# Recognition of an Actinomycete Toxin by a Minibinder

Target, a toxin from Actinomycetes (possibly one domain of it): MYYSPCSTKLTARSTVTVRIHPRVAAKHPEISDDDVRSVFMSALRSRARDTDPVQWVGVGIDGNGRILEFIAVETSDGDWLVFHAMPATKKVLQEIGLRR

Starting binder, 91 residues: ESSKSLEEFLRKKLKEAEKYGEKKPGKDAEDSMMLYLEALFEDAGLEVDEKKLRKFLEKIFKKGFEKFSDVIKEILKRFKELMKLVVKELQ

A model of the two together, with the target as the first chain:
């Protein structure tokens, strides 16, 4: 269990590019890319799934106090792609140990 | 010493949330903050009284802050009161 997926890096680099897949806004127009990026960078919890490539599921609180869930993959250049984000669901909260 | 580092951890996480809290608190912000704080206490190895935590947050959200960051600032201002809600240390 980790805070933000990008915190698993050993480097001291503070510059990490987080790209948000266009489908996130298409499905959830009330959630801005900046909301998603802030949640990813300051995630409350995240967990690596046993997938290939590794999917990181996590949750955090956004700039207006919503708990958002996300799913992201690390790209080959060491940056991140968030391809799913929405208001946190019970299923994801249970997956990361915040609800029964 | 170890309790001081736990408090620094909690303050650091709250300041991270404050950094991004430039928008007006949403409809669900109070419930979200309950979940957020309970998880932070759990990660710090602490158990908190949920009923007292909800009353603590109700007082803060009744103030009607225009920015979510101001909610976080108020929580930080009352940090000693927040820490008194701890019931016990977890193993």
């Amino acid at each position: 269990m980790y805070y933000s997926p990008c915190s698993t890096k050993l480097t001291a680099r503070s510059t990490v590019t987080v790209r948000i897949h266009p489908r996130v806004a298409a499905k959830h127009p009330e959630i801005s890319d900046d909301d998603v990026r802030s949640v990813f960078m300051s995630a409350l919890r995240s967990r690596a799934r046993d997938t290939d490539p590794v999917q990181w599921v996590g949750v955090g609180i956004d700039g207006n106090g919503r708990i958002l869930e996300f799913i992201a993959v690390e790209t080959s250049d060491g940056d991140w792609l968030v391809f799913h984000a929405m208001p946190a669901t019970k299923k994801v909260l249970q997956e990361i140990g915040l609800r029964r | 010493e170890s309790s001081k580092s736990l408090e620094e951890f909690l303050r650091k996480k709250l300041k991270e949330a404050e950094k991004y809290g430039e928008k007006k608190p949403g409809k669900d912000a109070e419930d979200s903050m309950m979940l957020y704080l309970e998880a932070l206490f759990e990660d710090a190895g602490l158990e908190v009284d949920e009923k007292k935590l909800r009353k603590f947050l109700e007082k803060i959200f009744k103030k009607g802050f225009e920015k979510f960051s101001d909610v976080i600032k108020e929580i930080l201002k009352r940090f000693k009161e927040l820490m008194k809600l701890v019931v016990k240390e977890l193993q």

All structures and binding outcomes here were computed, not measured.

The site combined a hydrophobic patch (target Leu44, Ile61, Ile67 and Leu93) with the target's Gly63–Gly65 turn and polar side chains such as Asp35, Ser38, Ser42 and Arg45. The binder's second helix covered the patch, its first helix lay against the serines, and the loop between them met the turn, as did Phe68 of its fourth helix. Each design was made from, and compared with, the best so far, called the baseline.

## 1. K13I+S32Y+Y36I+F68L

Relative to the starting baseline, K13I+S32Y+Y36I+F68L greatly weakened the predicted association. Binder Lys13 had touched target Tyr3, Ser32 had hydrogen-bonded to the target's Gly65 backbone, and Tyr36 and Phe68 had both rested against target Ile61. The new design could not be placed reliably. Losing those rings may have undermined the packing, but no replacement could be singled out.

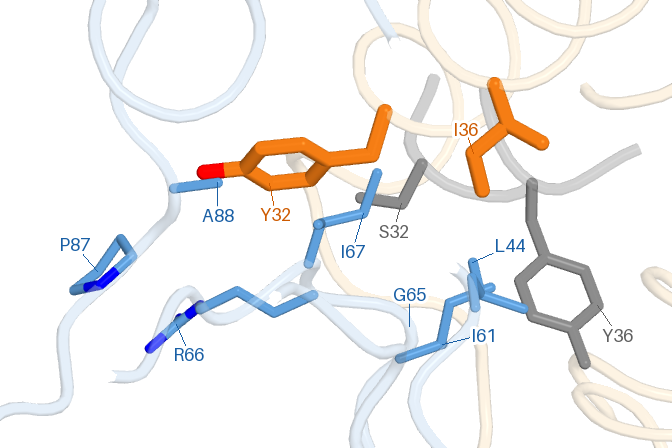
S32Y and Y36I near target Leu44, Ile61, Gly65 and Ile67, with old side chains gray, new ones orange and target residues blue. Each close-up shows one of several predicted models, with close polar atoms joined by dashes; a bond that most other predictions lack is treated as absent in the text.

## 2. K24R+M33E

The design K24R+M33E brought a large loss of predicted affinity. Binder Lys24, in the loop, had only grazed target Asn64, as Met33 in the second helix had target Ile61. No dependable binding geometry emerged. Since arginine preserves lysine's charge, a carboxylate near hydrophobic Ile61 seemed the likelier cause.

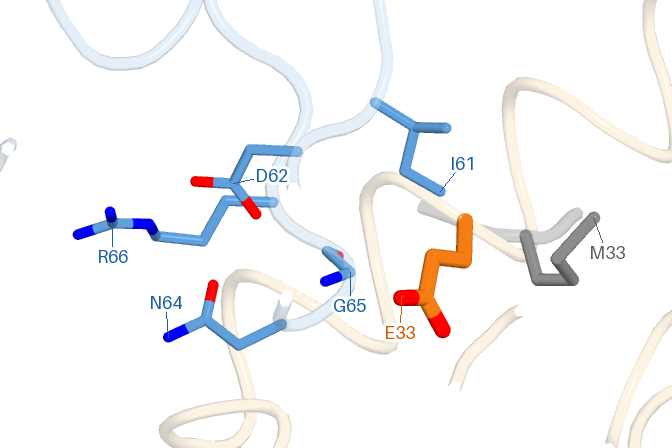
M33E, superimposed on the earlier design's pose, near target Ile61, Asp62 and Gly65.

## 3. E16I+L35F

Computed against the baseline, E16I+L35F was positive for binding. In the first helix, Glu16 had scarcely reached target Ser42, whereas Ile16 lay against Ser38, Met41 and Ser42. In the second, Phe35 kept leucine's contacts with target Ile67 and Leu93 and added Leu98. Binder Lys13 also gained hydrogen bonds to both target serines and the Ile61 backbone. Broader nonpolar contact probably helped, and both replacements were carried forward.

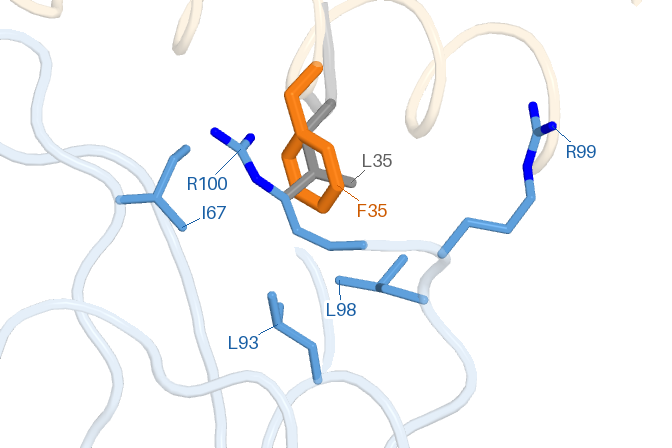
L35F among target Ile67, Leu93, Leu98 and Arg100.

## 4. K23N

With K23N, the complex was predicted to form about as readily as the baseline's. Lys23 of the binder loop had made a salt bridge to target Asp35 and a hydrogen bond to target Ser32. Asparagine kept only the contact with target Asn64. Such polar links may contribute little where water competes for them. The baseline retained lysine.

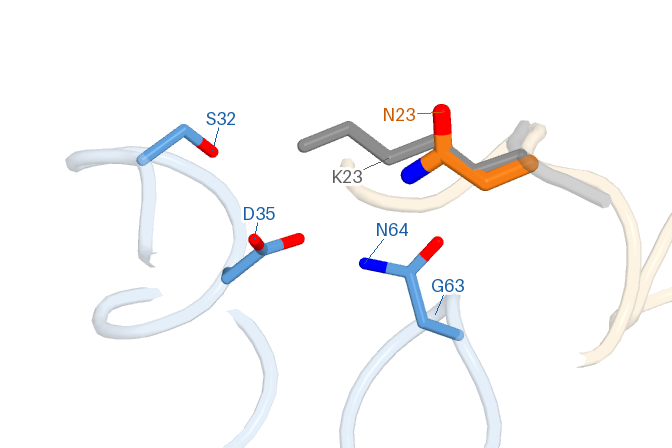
K23N beside target Ser32, Asp35, Gly63 and Asn64.

## 5. F9R+K12Y+Y20L+D43T

Relative to the baseline, F9R+K12Y+Y20L+D43T sharply weakened the modelled association. Binder Tyr20 had spanned Asp34, Arg37, Ser38 and Met41 of a target helix, but leucine reached only the last two. Thr43 touched target Arg45 without aspartate's salt bridge, Arg9 lost phenylalanine's contact with target Tyr3, and Tyr12 found no lasting partner. Reduced coverage by the first helix plausibly contributed.

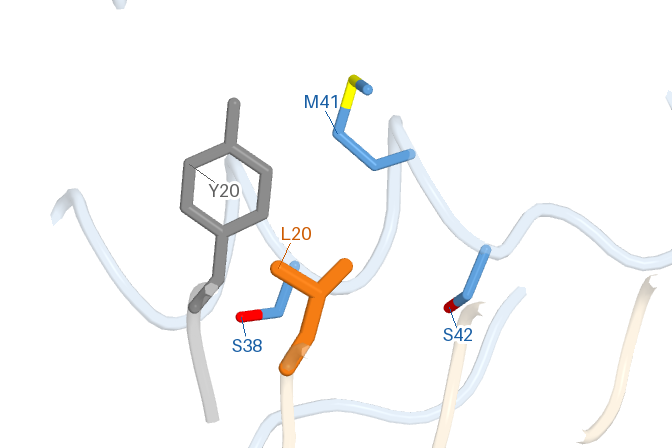
Y20L near target Ser38, Met41 and Ser42, with the old binder superimposed on the new pose.

## 6. K13F+K23H+A29H+F68Y

The design K13F+K23H+A29H+F68Y suffered a large loss of predicted affinity, and its placement became uncertain. Phenylalanine could not supply the side-chain hydrogen bonds of binder Lys13, and histidine was unlikely to keep the salt bridge to target Asp35. Binder Ala29 and Phe68 had both sat against target Gly65, so their larger successors may have crowded the turn.

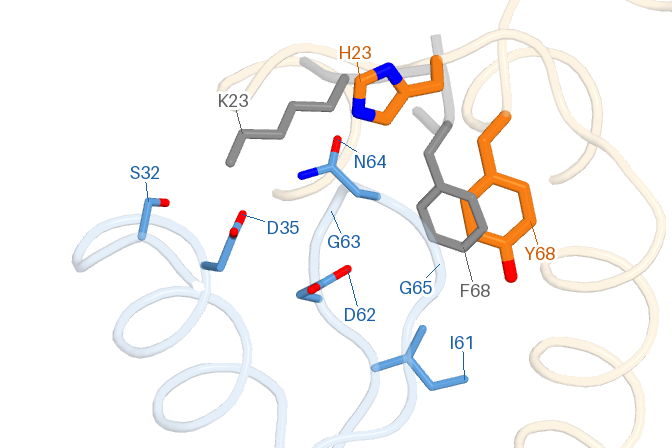
F68Y and K23H with target Asp35, Ile61 and the Gly63–Gly65 turn.

## 7. S32N

Against the baseline, the computed effect of S32N was positive for binding. Asn32, in the second helix, preserved serine's hydrogen bond to the target's Gly65 backbone and its contact with Ile67, while adding a hydrogen bond to target Arg100. Elsewhere, binder Phe9 gained contact with target Tyr2. The longer amide apparently bridged the turn and the target's C-terminal end. S32N joined the baseline.

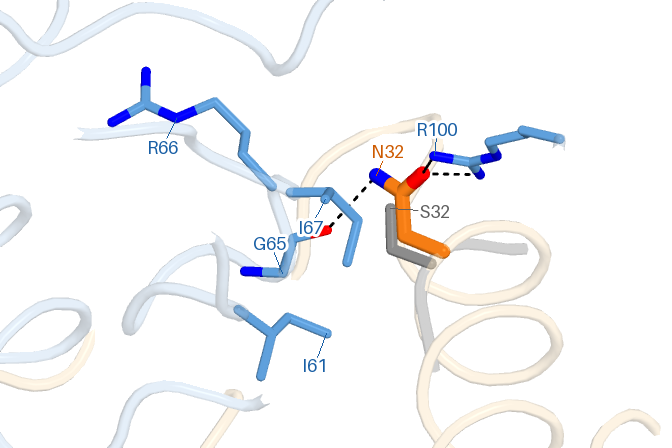
S32N with target Gly65, Ile67 and Arg100.

## 8. F9K+N32H

With F9K+N32H, the complex was expected to form less readily. Binder His32 still bonded to the target's Gly65 backbone and touched Arg66 as well as Ile67, but lost the link to Arg100. Lys9 gave up the contact with target Tyr2, and binder Lys13 changed hydrogen-bond partners. Either replacement could have been responsible, and neither was kept.

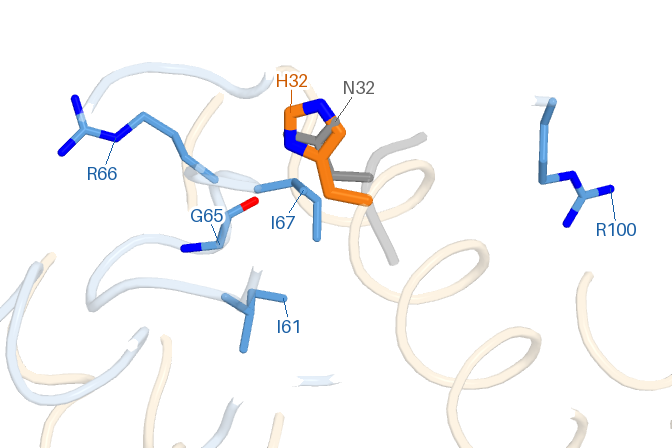
N32H near target Gly65, Arg66, Ile67 and Arg100.

## 9. S5G+G26N

Relative to the baseline, S5G+G26N left the predicted association essentially unaltered. Asn26 retained the loop's main-chain hydrogen bond with target Asn64 and added bonds to the backbone of Asn64 and Gly65. In the first helix, positions 5 and 9 both lost touch with target Tyr2. These effects may have cancelled or simply been small, and the baseline stood.

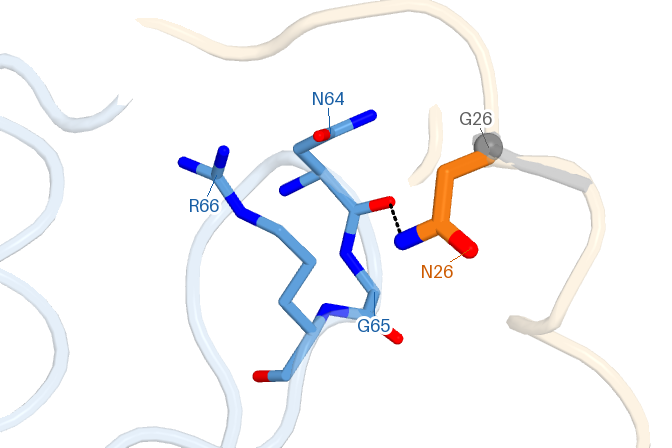
G26N beside target Asn64, Gly65 and Arg66.

## 10. D43N

The design D43N matched the baseline in predicted affinity. In the second helix, aspartate's salt bridge with target Arg45 became a hydrogen bond, and Asn43 also bonded to the target's Leu44 backbone and touched its Met1. A neutral amide thus seemed able to stand in for the charge. The replacement was not adopted from this design.

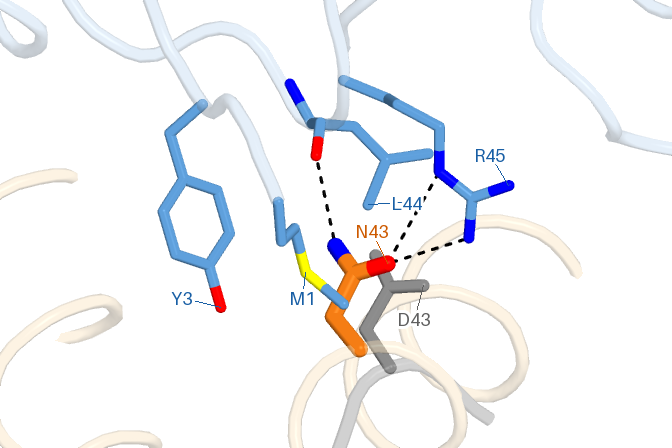
D43N with target Met1, Tyr3, Leu44 and Arg45.

## 11. F9L+N32A+F35E+F68M

Computed against the baseline, F9L+N32A+F35E+F68M was strongly negative for binding. Binder Phe35 had covered target Ile67, Leu93, Leu98 and Arg100, of which glutamate kept only Ile67. Ala32 forfeited the hydrogen bonds to target Gly65 and Arg100, Met68 held the turn but lost target Ile61, and Leu9 met target Tyr3 instead of Tyr2. Thinner packing and a charge on the hydrophobic patch were likely costs.

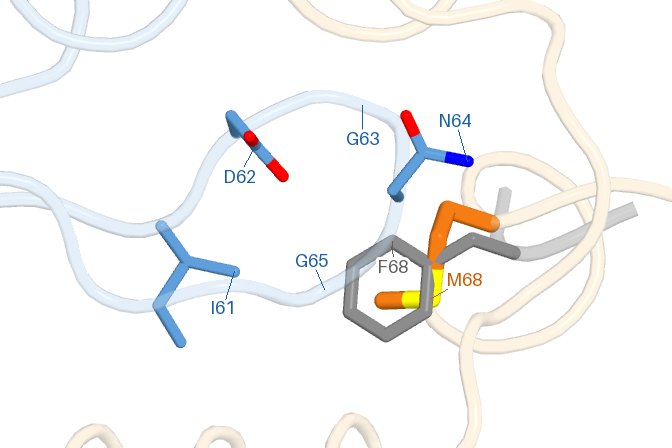
F68M beside target Ile61 and the Gly63–Gly65 turn.

## 12. F9Q+K13H+A17Q+N32W

With F9Q+K13H+A17Q+N32W, the complex was predicted to form far less readily. Binder Trp32 lay along target Gly65, Arg66 and Ile67 without asparagine's hydrogen bonds, and His13 lost those of lysine. The salt bridge from binder Glu42 to target Arg45 also disappeared. Gln9 touched target Tyr3, and Gln17 bonded to target Ser38 and the Ile61–Gly63 backbone, but these additions evidently did not compensate.

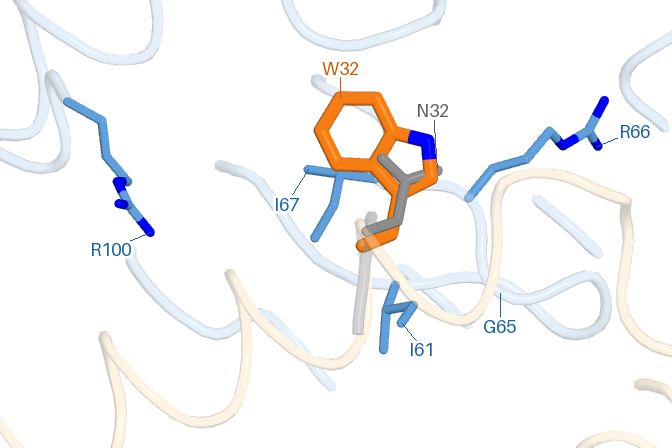
N32W near target Gly65, Arg66, Ile67 and Arg100.

## 13. F9Y+K27P+A39G+D43N

Relative to the baseline, F9Y+K27P+A39G+D43N strengthened the predicted association. Binder Asn43 again traded a salt bridge for hydrogen bonds to target Arg45 and the Leu44 backbone. Tyr9 and Gly39 only brushed target Leu44, Pro27 made no steady contact, and binder Lys13 shifted its hydrogen bonding to the target's Ala43 backbone.

These contacts did not readily explain the gain, especially as D43N alone had been neutral. Proline may have stiffened the loop, but it was not tested separately. All four replacements entered the baseline.

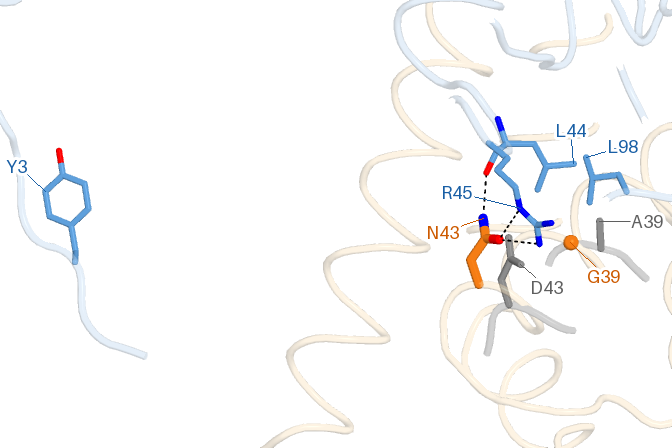
D43N and A39G near target Tyr3, Leu44, Arg45 and Leu98.

## 14. N32S

The reversion N32S brought a loss of predicted affinity. Serine kept the bond to the target's Gly65 backbone and touched Ile61 and Ile67, but both it and binder Phe35 lacked contact with target Arg100. Mirroring design 7, this suggested that asparagine's advantage lay in reaching that arginine. Asn32 stayed.

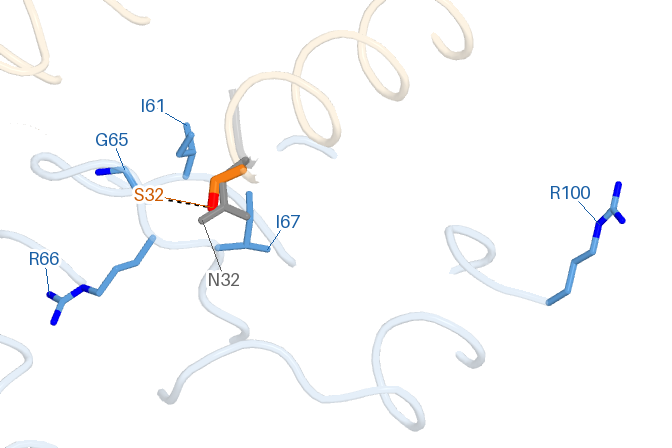
N32S with target Ile61, Gly65, Ile67 and Arg100.

## 15. K24Y

Computed against the baseline, K24Y was about flat for binding. Tyrosine, like lysine, made only glancing contact with target Asn64, so this loop side chain probably lay too far from the interface to matter much. Lys24 was retained.

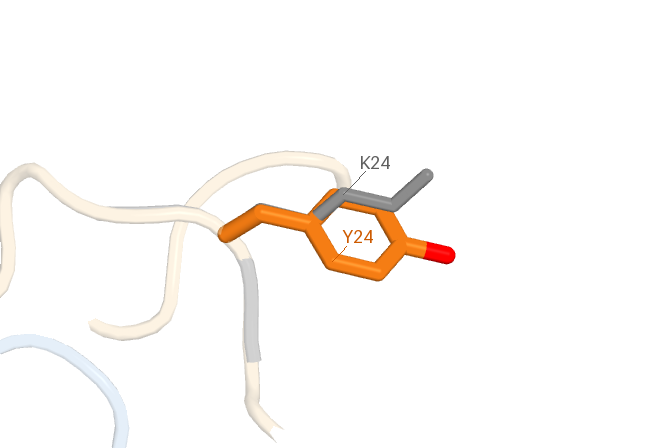
K24Y, with no target residue near enough to be drawn.

## 16. E8F+M33Y+F35D+F68N

With E8F+M33Y+F35D+F68N, the complex was expected to form far less readily, and no reliable arrangement was found. Binder Glu8 and Met33 had made little or no contact. By contrast, Phe35 had covered much of the hydrophobic patch, and Phe68 had covered target Ile61 and the turn. Exchanging both rings for small polar groups was the most plausible cause.

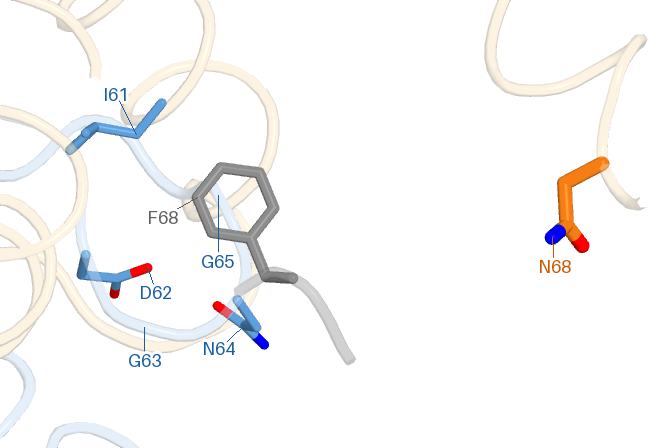
F68N, superimposed on the earlier design's pose, beside target Ile61 through Gly65.

## 17. Y20S+G21H+N32F+F35E

Relative to the baseline, Y20S+G21H+N32F+F35E greatly weakened the modelled association, leaving the binder's position unresolved. Ser20 removed the ring that had lain on target Asp34, Arg37 and Ser38, and His21 added bulk near target Gly63. Phe32 lacked the amide that had reached target Gly65 and Arg100, while Glu35 put a charge in place of a nonpolar ring. Any of these could have contributed, and none was kept.

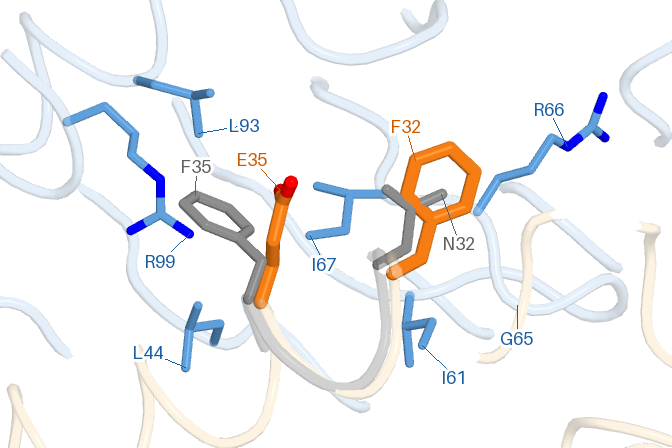
N32F and F35E near target Leu44, Gly65, Ile67 and Leu93.

## The resulting binder and the target's preferences

Design 13 was the best overall, with far better predicted binding than the start. It carried F9Y+E16I+K27P+S32N+L35F+A39G+D43N.

Final sequence: ESSKSLEEYLRKKLKIAEKYGEKKPGPDAEDNMMFYLEGLFENAGLEVDEKKLRKFLEKIFKKGFEKFSDVIKEILKRFKELMKLVVKELQ

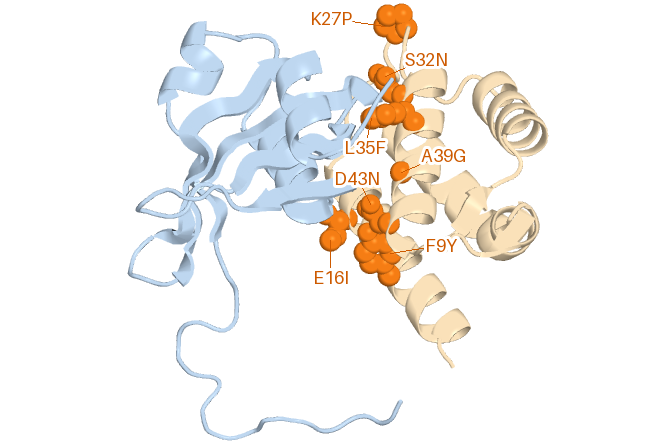
The whole final complex, with the target pale blue, the binder pale orange and side chains that differ from the start as orange spheres.

The predictions favored large nonpolar or aromatic side chains over the hydrophobic patch. Binder Phe35 covered target Leu44, Ile67, Leu93 and Leu98, Tyr36 and Leu40 shared target Leu44, and Phe68 lay on target Ile61 and the turn. Beside them, binder position 32 showed the clearest isolated preference: asparagine over serine, apparently because it linked the target's Gly65 backbone to Arg100.

Around this core, the favored design set Ile16 and Tyr20 against the target helix bearing Ser38 and Ser42, with Lys13 as a hydrogen-bond donor. Binder Glu42 paired with target Arg45, assisted by either aspartate or asparagine at position 43. The binder loop engaged the turn through its main chain and tolerated some side-chain changes at positions 23, 24 and 26.

The predictions disfavored designs with acidic residues at binder positions 33 or 35, aromatic rings at 32, smaller side chains at 20 or 36, or replacements of Lys13 or Phe68. Each of these cautions came from combined replacements, so each was less certain than the preference for Asn32.